Engineer: The target is 4-oxalocrotonate tautomerase: MPLVHVSLRAGKPEAYRQAIFDSLYRAMHETFEVPEDDQFMTATEHDAANFRYGASYLGVARSDDLVFIQITANNTRTVKQKKLLFRRIAELLSESAGIRPEDVFVSLVEVAKENWSLGNGLAQYA

The starting binder is a nanobody, numbered sequentially along its chain: QVQLVESGGGLVQVGGSLRLSCVVSGSIDDLILMGWYRQAPGKRREMVADINSSGNTYYAGSVKGRFTISRDNAKKTSYLQMNNVKPEDTGVYYCRLFDLPDYWGQGTQVTVSS

The predicted pose of the binder on its target:
């Protein structure tokens, strides 16, 4: 069960954001075993005044096409699965949307299974 | 020392079938994701299909419904069943083990003749 939030600069067409969602699902399907109907994603577009990034932090040359991706997921994956997830996201976004790998920024937040309520006020995994 | 060995390539007639195999050997225990790629003359290497350890699959649109990827975890083997092949399927087929870094096979030629 992943919950995904994408933050990016405004000005791209809807198809661009849909390609991002499809690529994120595919990467999580491949590396985190996420099933097809387990897709929960939002995107927020920002103007220039409300979008800030480190242009060269840790030697990565970023541009205004930077995409912030926050993934909240169960704490059941290995370090190898996480490393493969990060690489697959960058590869697939480059292929589908032309996003440079330097502009793919991923934060993975892990939670215990009992910390989810997927509806009806129930803890479906507890 | 990890090695990937493809087999099963060759000549096949349009509309025919062919089965490729890729065996992973050596000291590697965590085979999370395995894939098949192909490269036609003068073109970039492209993804054909991939499969994870739980059997979850993903296919390129050009092969969906015609090709089937499968794996045998005990044998550390992936298979690509190619049905209803087309001239566009001609190329060198490479096995990929997604690791850090990647492992690639040497490739096996598939030639679709009319």

Where do they meet?

Analyst: Binder CDR2 faces target Arg26, His29, Glu30 and Glu33. CDR3 and part of CDR1 meet a basic helical stretch running from target Lys80 past Leu84 to Arg87 and Arg88. Every structure and outcome here is computed from a modelled interface, not measured.

Engineer: Is Leu33→His/Ser54→Lys/Arg96→Asn predicted to lose affinity?

Analyst: Yes, heavily. In the parent sequence, Leu33 touches target Glu30, Ser54 hydrogen-bonds to target Glu33, and Arg96 pairs with target Glu91. The variant has no reliable pose, so the cause is unclear.

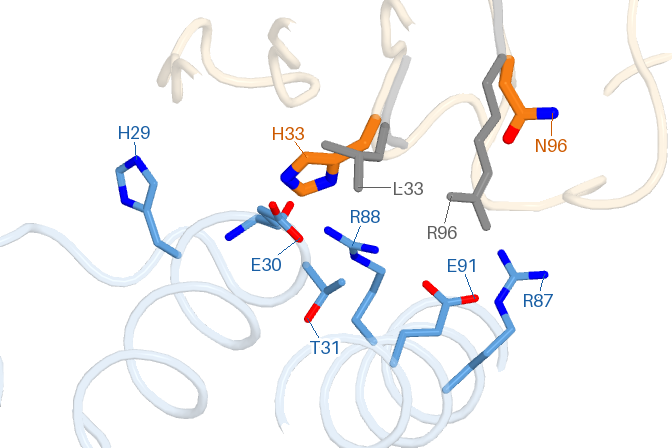
Leu33→His and Arg96→Asn overlaid on the parent's pose near target Glu30 and Glu91, with old side chains gray, new ones orange and target residues blue. Here and below, any dashes link polar atoms that lie close in one sampled model; the text follows the consensus of the predictions, so the two can differ.

Engineer: Say we engineer Asn52→Pro/Ser54→Asn/Thr57→Ser into CDR2. Predicted gain, loss, or no real change?

Analyst: Gain, and this becomes the parent sequence. Pro52 rests against target Glu30, and binder Asn56 gains a backbone hydrogen bond to target His29. Yet all three edited positions lose hydrogen bonds, so the contacts don't readily explain it.

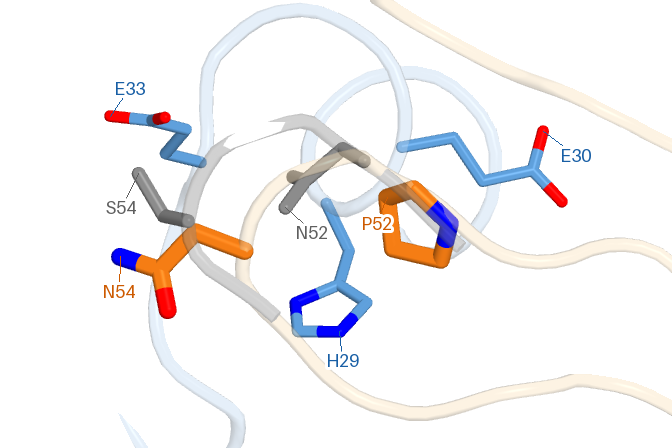
Asn52→Pro and Ser54→Asn beside target His29, Glu30 and Glu33.

Engineer: What's the predicted effect of Pro52→His/Asn56→His/Asp102→Tyr?

Analyst: Negative, strongly. No trustworthy pose emerges. The edits alter two CDR2 residues touching target His29 and Glu30, and remove Asp102's salt bridge to target Arg87. Any could be responsible.

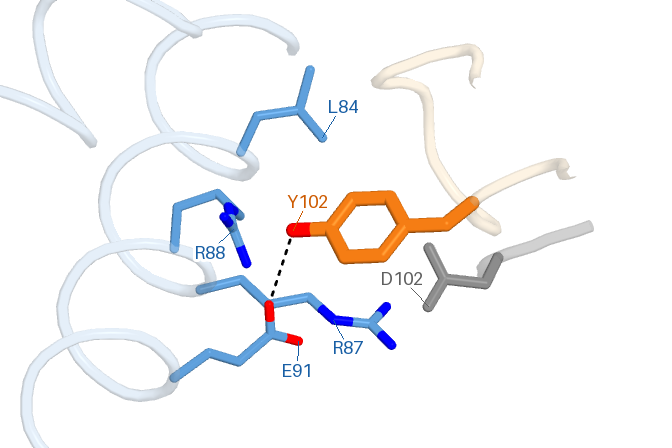
Asp102→Tyr near target Arg87 and Glu91.

Engineer: With Ser53→Arg, does the modelled binder hold on any differently?

Analyst: Yes, it holds better, and the edit is kept. Serine only grazes target Glu33, whereas the long, positive arginine forms a salt bridge with it, the likely source of the gain. Binder Asn54 also picks up a hydrogen bond to that glutamate.

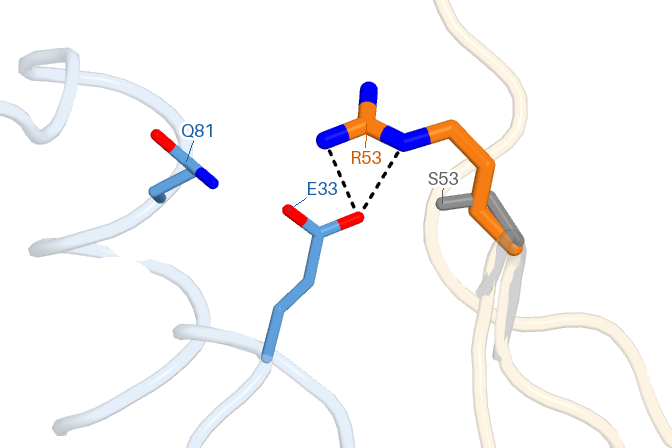
Ser53→Arg with target Glu33 and Gln81.

Engineer: Is Pro52→Lys/Gly55→Gln expected to lose affinity?

Analyst: Yes, a great deal. Pro52 lies against target Glu30 and Gly55 skims target His29. Longer side chains might crowd this loop, but without a dependable pose that is conjecture.

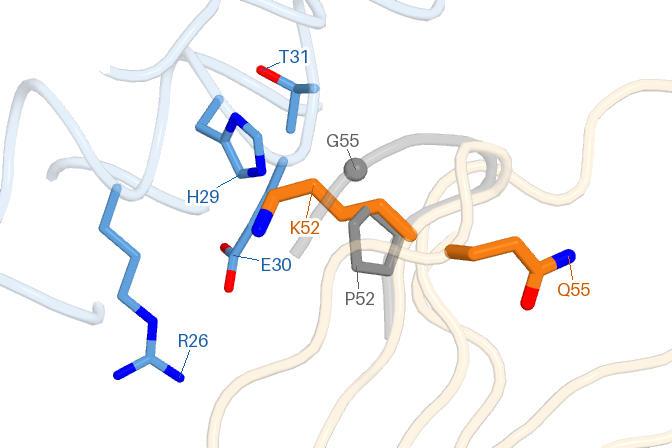
Pro52→Lys and Gly55→Gln overlaid on the parent's pose near target His29 and Glu30.

Engineer: Take Pro52→Asn alone. Predicted gain, loss, or no real change?

Analyst: A large loss. Asn52 hydrogen-bonds to the backbone of target His29, but binder Asn56 loses its bond to that residue, and binder Leu33 and Tyr58 leave target Arg88 and Glu30, respectively. In this background, those losses seem to outweigh the new bond.

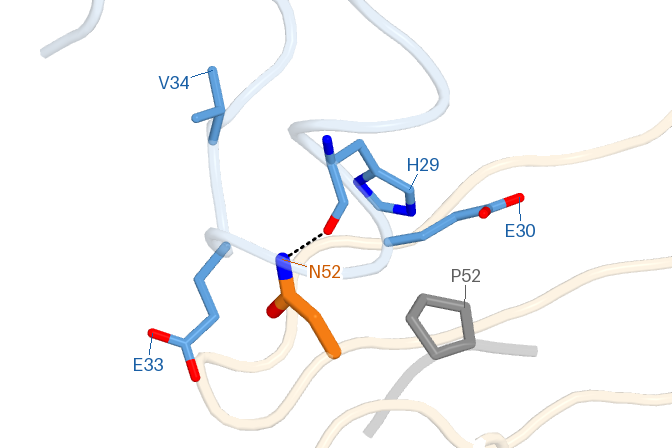
Pro52→Asn among target His29, Glu30 and Glu33.

Engineer: What's the computed effect of Asn54→Leu/Asp99→Leu/Asp102→Ile?

Analyst: Negative, severely, with no credible pose. Hydrophobic side chains cannot replace Asn54's hydrogen bond to target Glu33, or the salt bridges from Asp99 and Asp102 to target Lys80 and Arg87. Their separate costs are unknown.

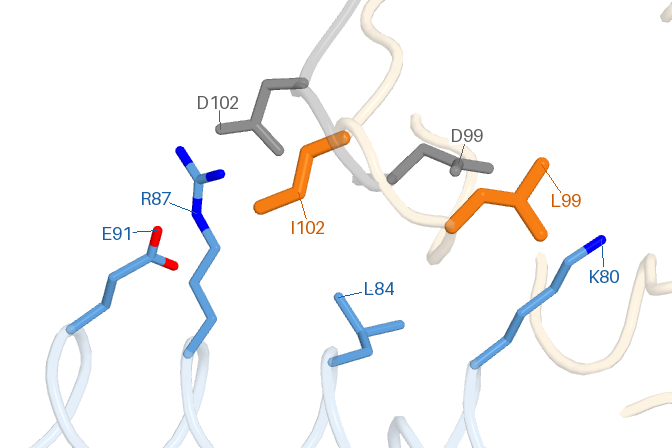
Asp99→Leu and Asp102→Ile near target Lys80 and Arg87.

Engineer: Does Asp30→Ile/Asp50→Thr/Asp102→Ser change the predicted hold?

Analyst: Yes, it loses much of it. Ile30 keeps the backbone bond to target Lys80. Thr50 trades salt bridges with target Arg26 and Arg88 for a hydrogen bond to target Glu30, and Ser102 lets go of target Arg87. Shedding negative charge against a basic surface probably hurts.

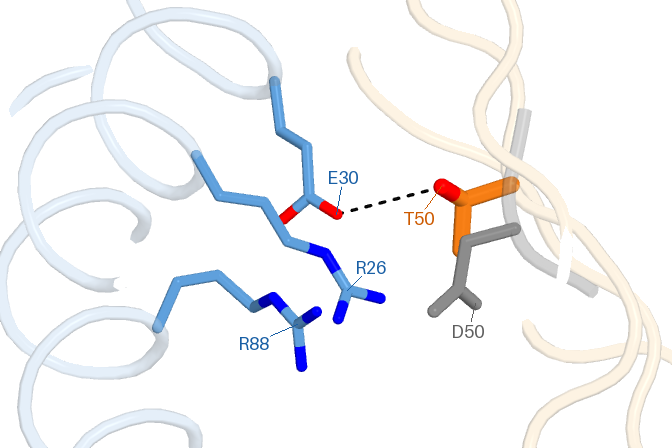
Asp50→Thr with target Arg26, Glu30 and Arg88.

Engineer: Is Pro52→Asn/Phe98→Leu predicted to lose affinity?

Analyst: No, it gains, and becomes the parent sequence. Leu98 keeps phenylalanine's contacts with target Leu84 and Arg88, though not Arg87, while binder Asn52 and Asp50 hydrogen-bond to target His29. Since Pro52→Asn alone fares badly, Leu98 makes the difference, perhaps because its smaller side chain lets CDR2 settle.

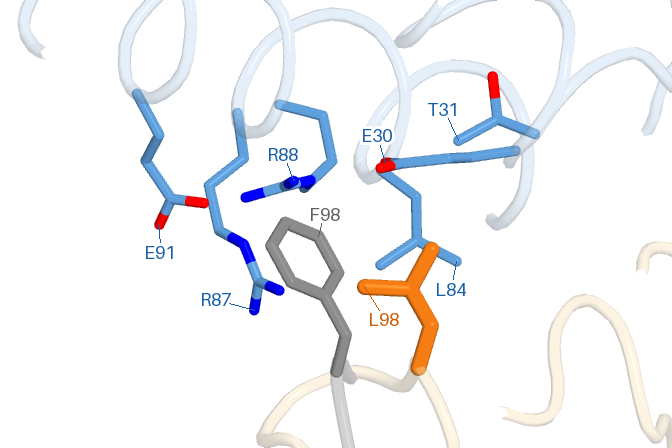
Phe98→Leu beside target Leu84, Arg87 and Arg88.

Engineer: Say we make Ser57→Thr. Expected gain, loss, or no real change?

Analyst: No real change, so the parent sequence stays. Either residue only brushes target His29, leaving the extra methyl little to do.

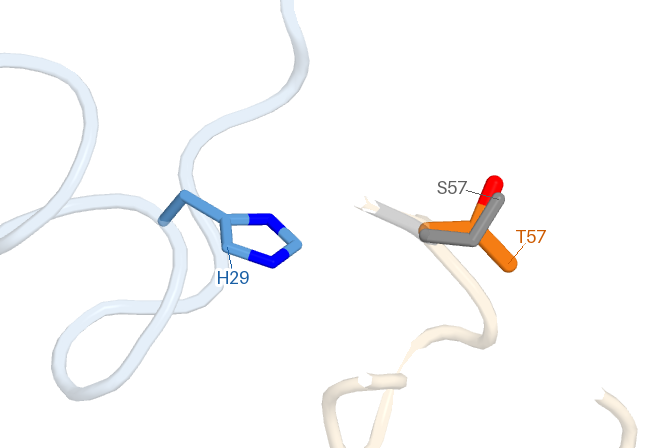
Ser57→Thr near target His29.

Engineer: What's the predicted effect of Ile28→Val/Asn54→Ser/Ser57→Thr?

Analyst: Positive, and all three carry forward. Asn54 merely rests against target Glu33, while the shorter Ser54 adds side-chain and backbone hydrogen bonds. Binder position 28 makes no lasting contact and Thr57 alone is neutral, so Ser54 is the likeliest contributor, though it isn't isolated.

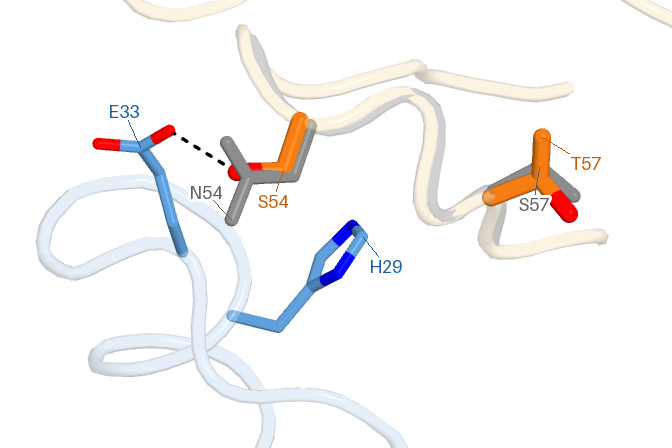
Asn54→Ser and Ser57→Thr with target Glu33 and His29.

Engineer: If we swap in Pro101→Tyr, does the modelled hold differ?

Analyst: Yes, it weakens. Proline lightly touches target Arg87, and tyrosine finds no steady partner. Binder Asp99 loses its backbone bond to Arg87, and binder Leu98 leaves target Arg88, suggesting that the rigid proline helps shape CDR3.

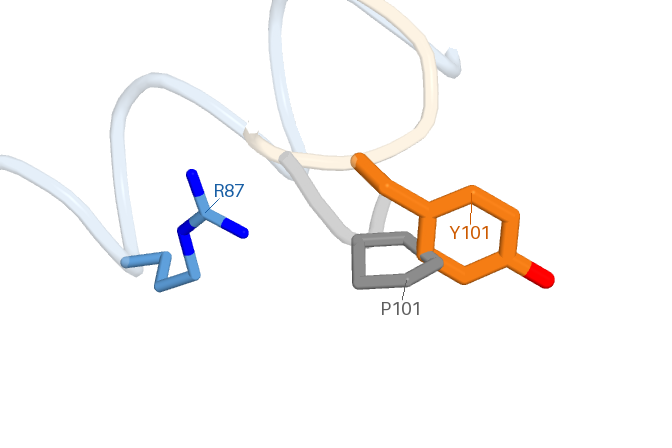
Pro101→Tyr near target Arg87.

Engineer: Is Ile32→Val/Asn52→Gly/Leu98→Ala expected to lose affinity?

Analyst: Yes, substantially. Val32 adds contacts with target Gln81 and Leu84, but Gly52 drops the bond to target His29, and Ala98 no longer reaches target Arg88. Those two side chains may be too small.

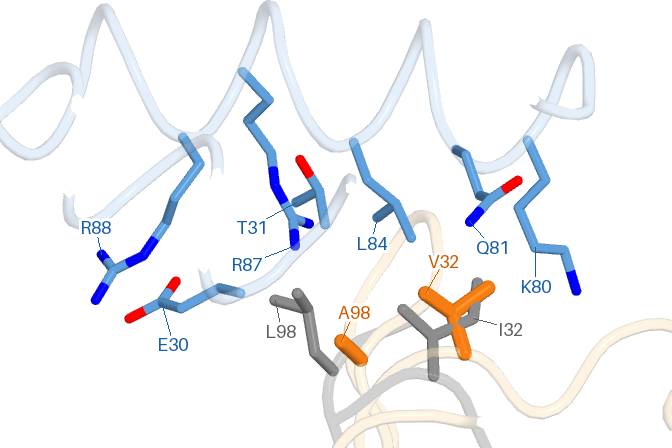
Ile32→Val and Leu98→Ala near target Lys80, Leu84 and Arg88.

Engineer: Consider Asp50→Glu/Asp99→Gly/Asp102→Val. Predicted gain, loss, or no real change?

Analyst: A large loss. Glu50 keeps the hydrogen bond to target His29 and gains a salt bridge to target Arg26. But CDR3 forfeits its salt bridges to target Lys80 and Arg87, which plausibly costs more.

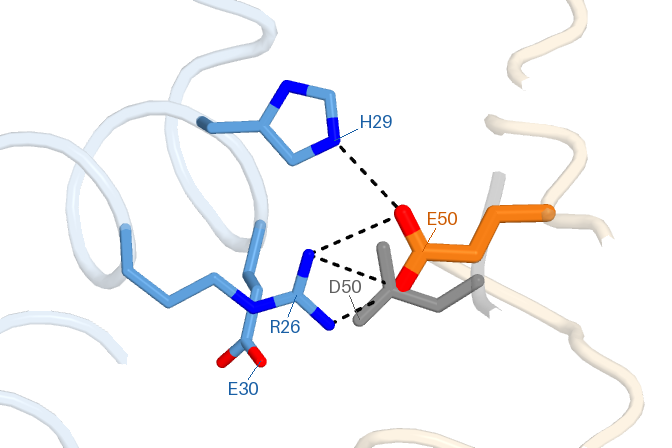
Asp50→Glu with target Arg26, His29 and Glu30.

Engineer: What's the computed effect of Leu98→Phe?

Analyst: Negative, markedly. The ring touches target Arg88 but loses leucine's contact with target Leu84. Farther off, binder Asp50 loses its bond to target His29, and binder Ser54 its backbone bond to target Glu33. Again, phenylalanine seems a poor partner for a CDR2 carrying Asn52.

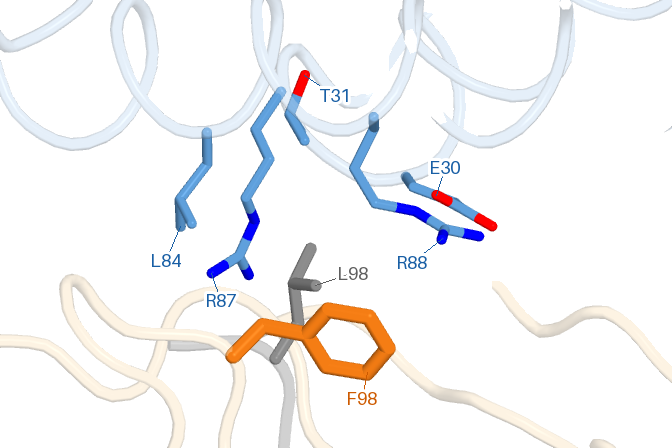
Leu98→Phe beside target Leu84, Arg87 and Arg88.

Engineer: Does Asn52→Tyr/Leu98→Tyr/Asp99→Gln alter the predicted hold?

Analyst: Yes, it is far weaker, and no convincing pose appears. Bulky rings replace the residues meeting target His29 and Leu84, and glutamine lacks the charge to pair with target Lys80. The effects can't be separated.

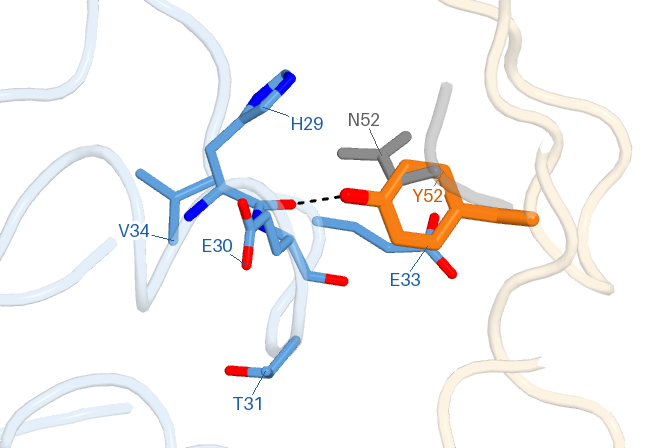
Asn52→Tyr near target His29, Glu30 and Glu33.

Engineer: Is Leu33→Pro/Thr57→Tyr/Leu100→Lys predicted to lose affinity?

Analyst: Yes, sharply. Pro33 leaves target Glu30, and Tyr57 only grazes target Tyr25 and His29. Lys100 gives up leucine's contacts with target Lys83 and Leu84, possibly repelled by the basic helix, and binder Leu98 disengages too.

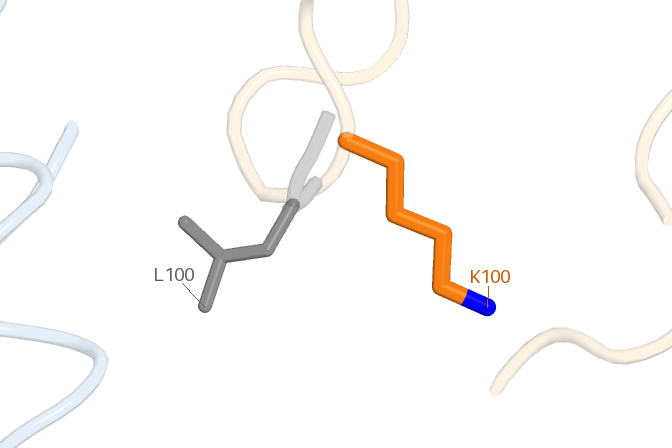
Leu100→Lys with the old binder overlaid on the new pose and no target residue close enough to draw.

Engineer: Which design comes out best?

Analyst: The parent sequence that Ile28→Val/Asn54→Ser/Ser57→Thr produces: QVQLVESGGGLVQVGGSLRLSCVVSGSVDDLILMGWYRQAPGKRREMVADINRSGNTYYAGSVKGRFTISRDNAKKTSYLQMNNVKPEDTGVYYCRLLDLPDYWGQGTQVTVSS

Its modelled interface is confident, and it is predicted to bind far better than the start. Positions 52, 54 and 57 return to their original residues, so the net change is Ile28→Val/Ser53→Arg/Phe98→Leu.

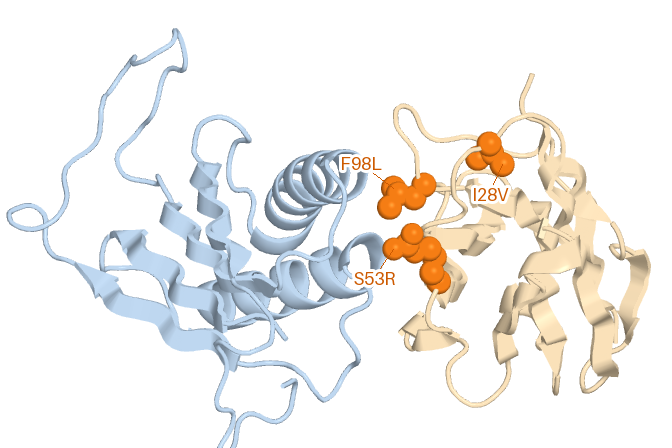
The whole final complex, with the target pale blue, the binder pale orange and side chains differing from the start as orange spheres.

Engineer: What does this target want from a binder?

Analyst: In CDR2, the predictions favor positive Arg53 and small, polar Ser54 at target Glu33, with Asp50 and Asn52 hydrogen-bonding to target His29. Asn52 is favored only alongside Leu98. Binder Tyr58 covers target Tyr25, Arg26 and His29, while position 57 accepts serine or threonine.

In CDR3, they favor leucines at 98 and 100 around target Leu84, proline at 101, and aspartates at 99 and 102 for target Lys80 and Arg87. They disfavor phenylalanine at 98 with Asn52. Stripping those acidic charges, enlarging residue 52 or putting lysine at 100 also looks best avoided, though that evidence comes only from combined edits.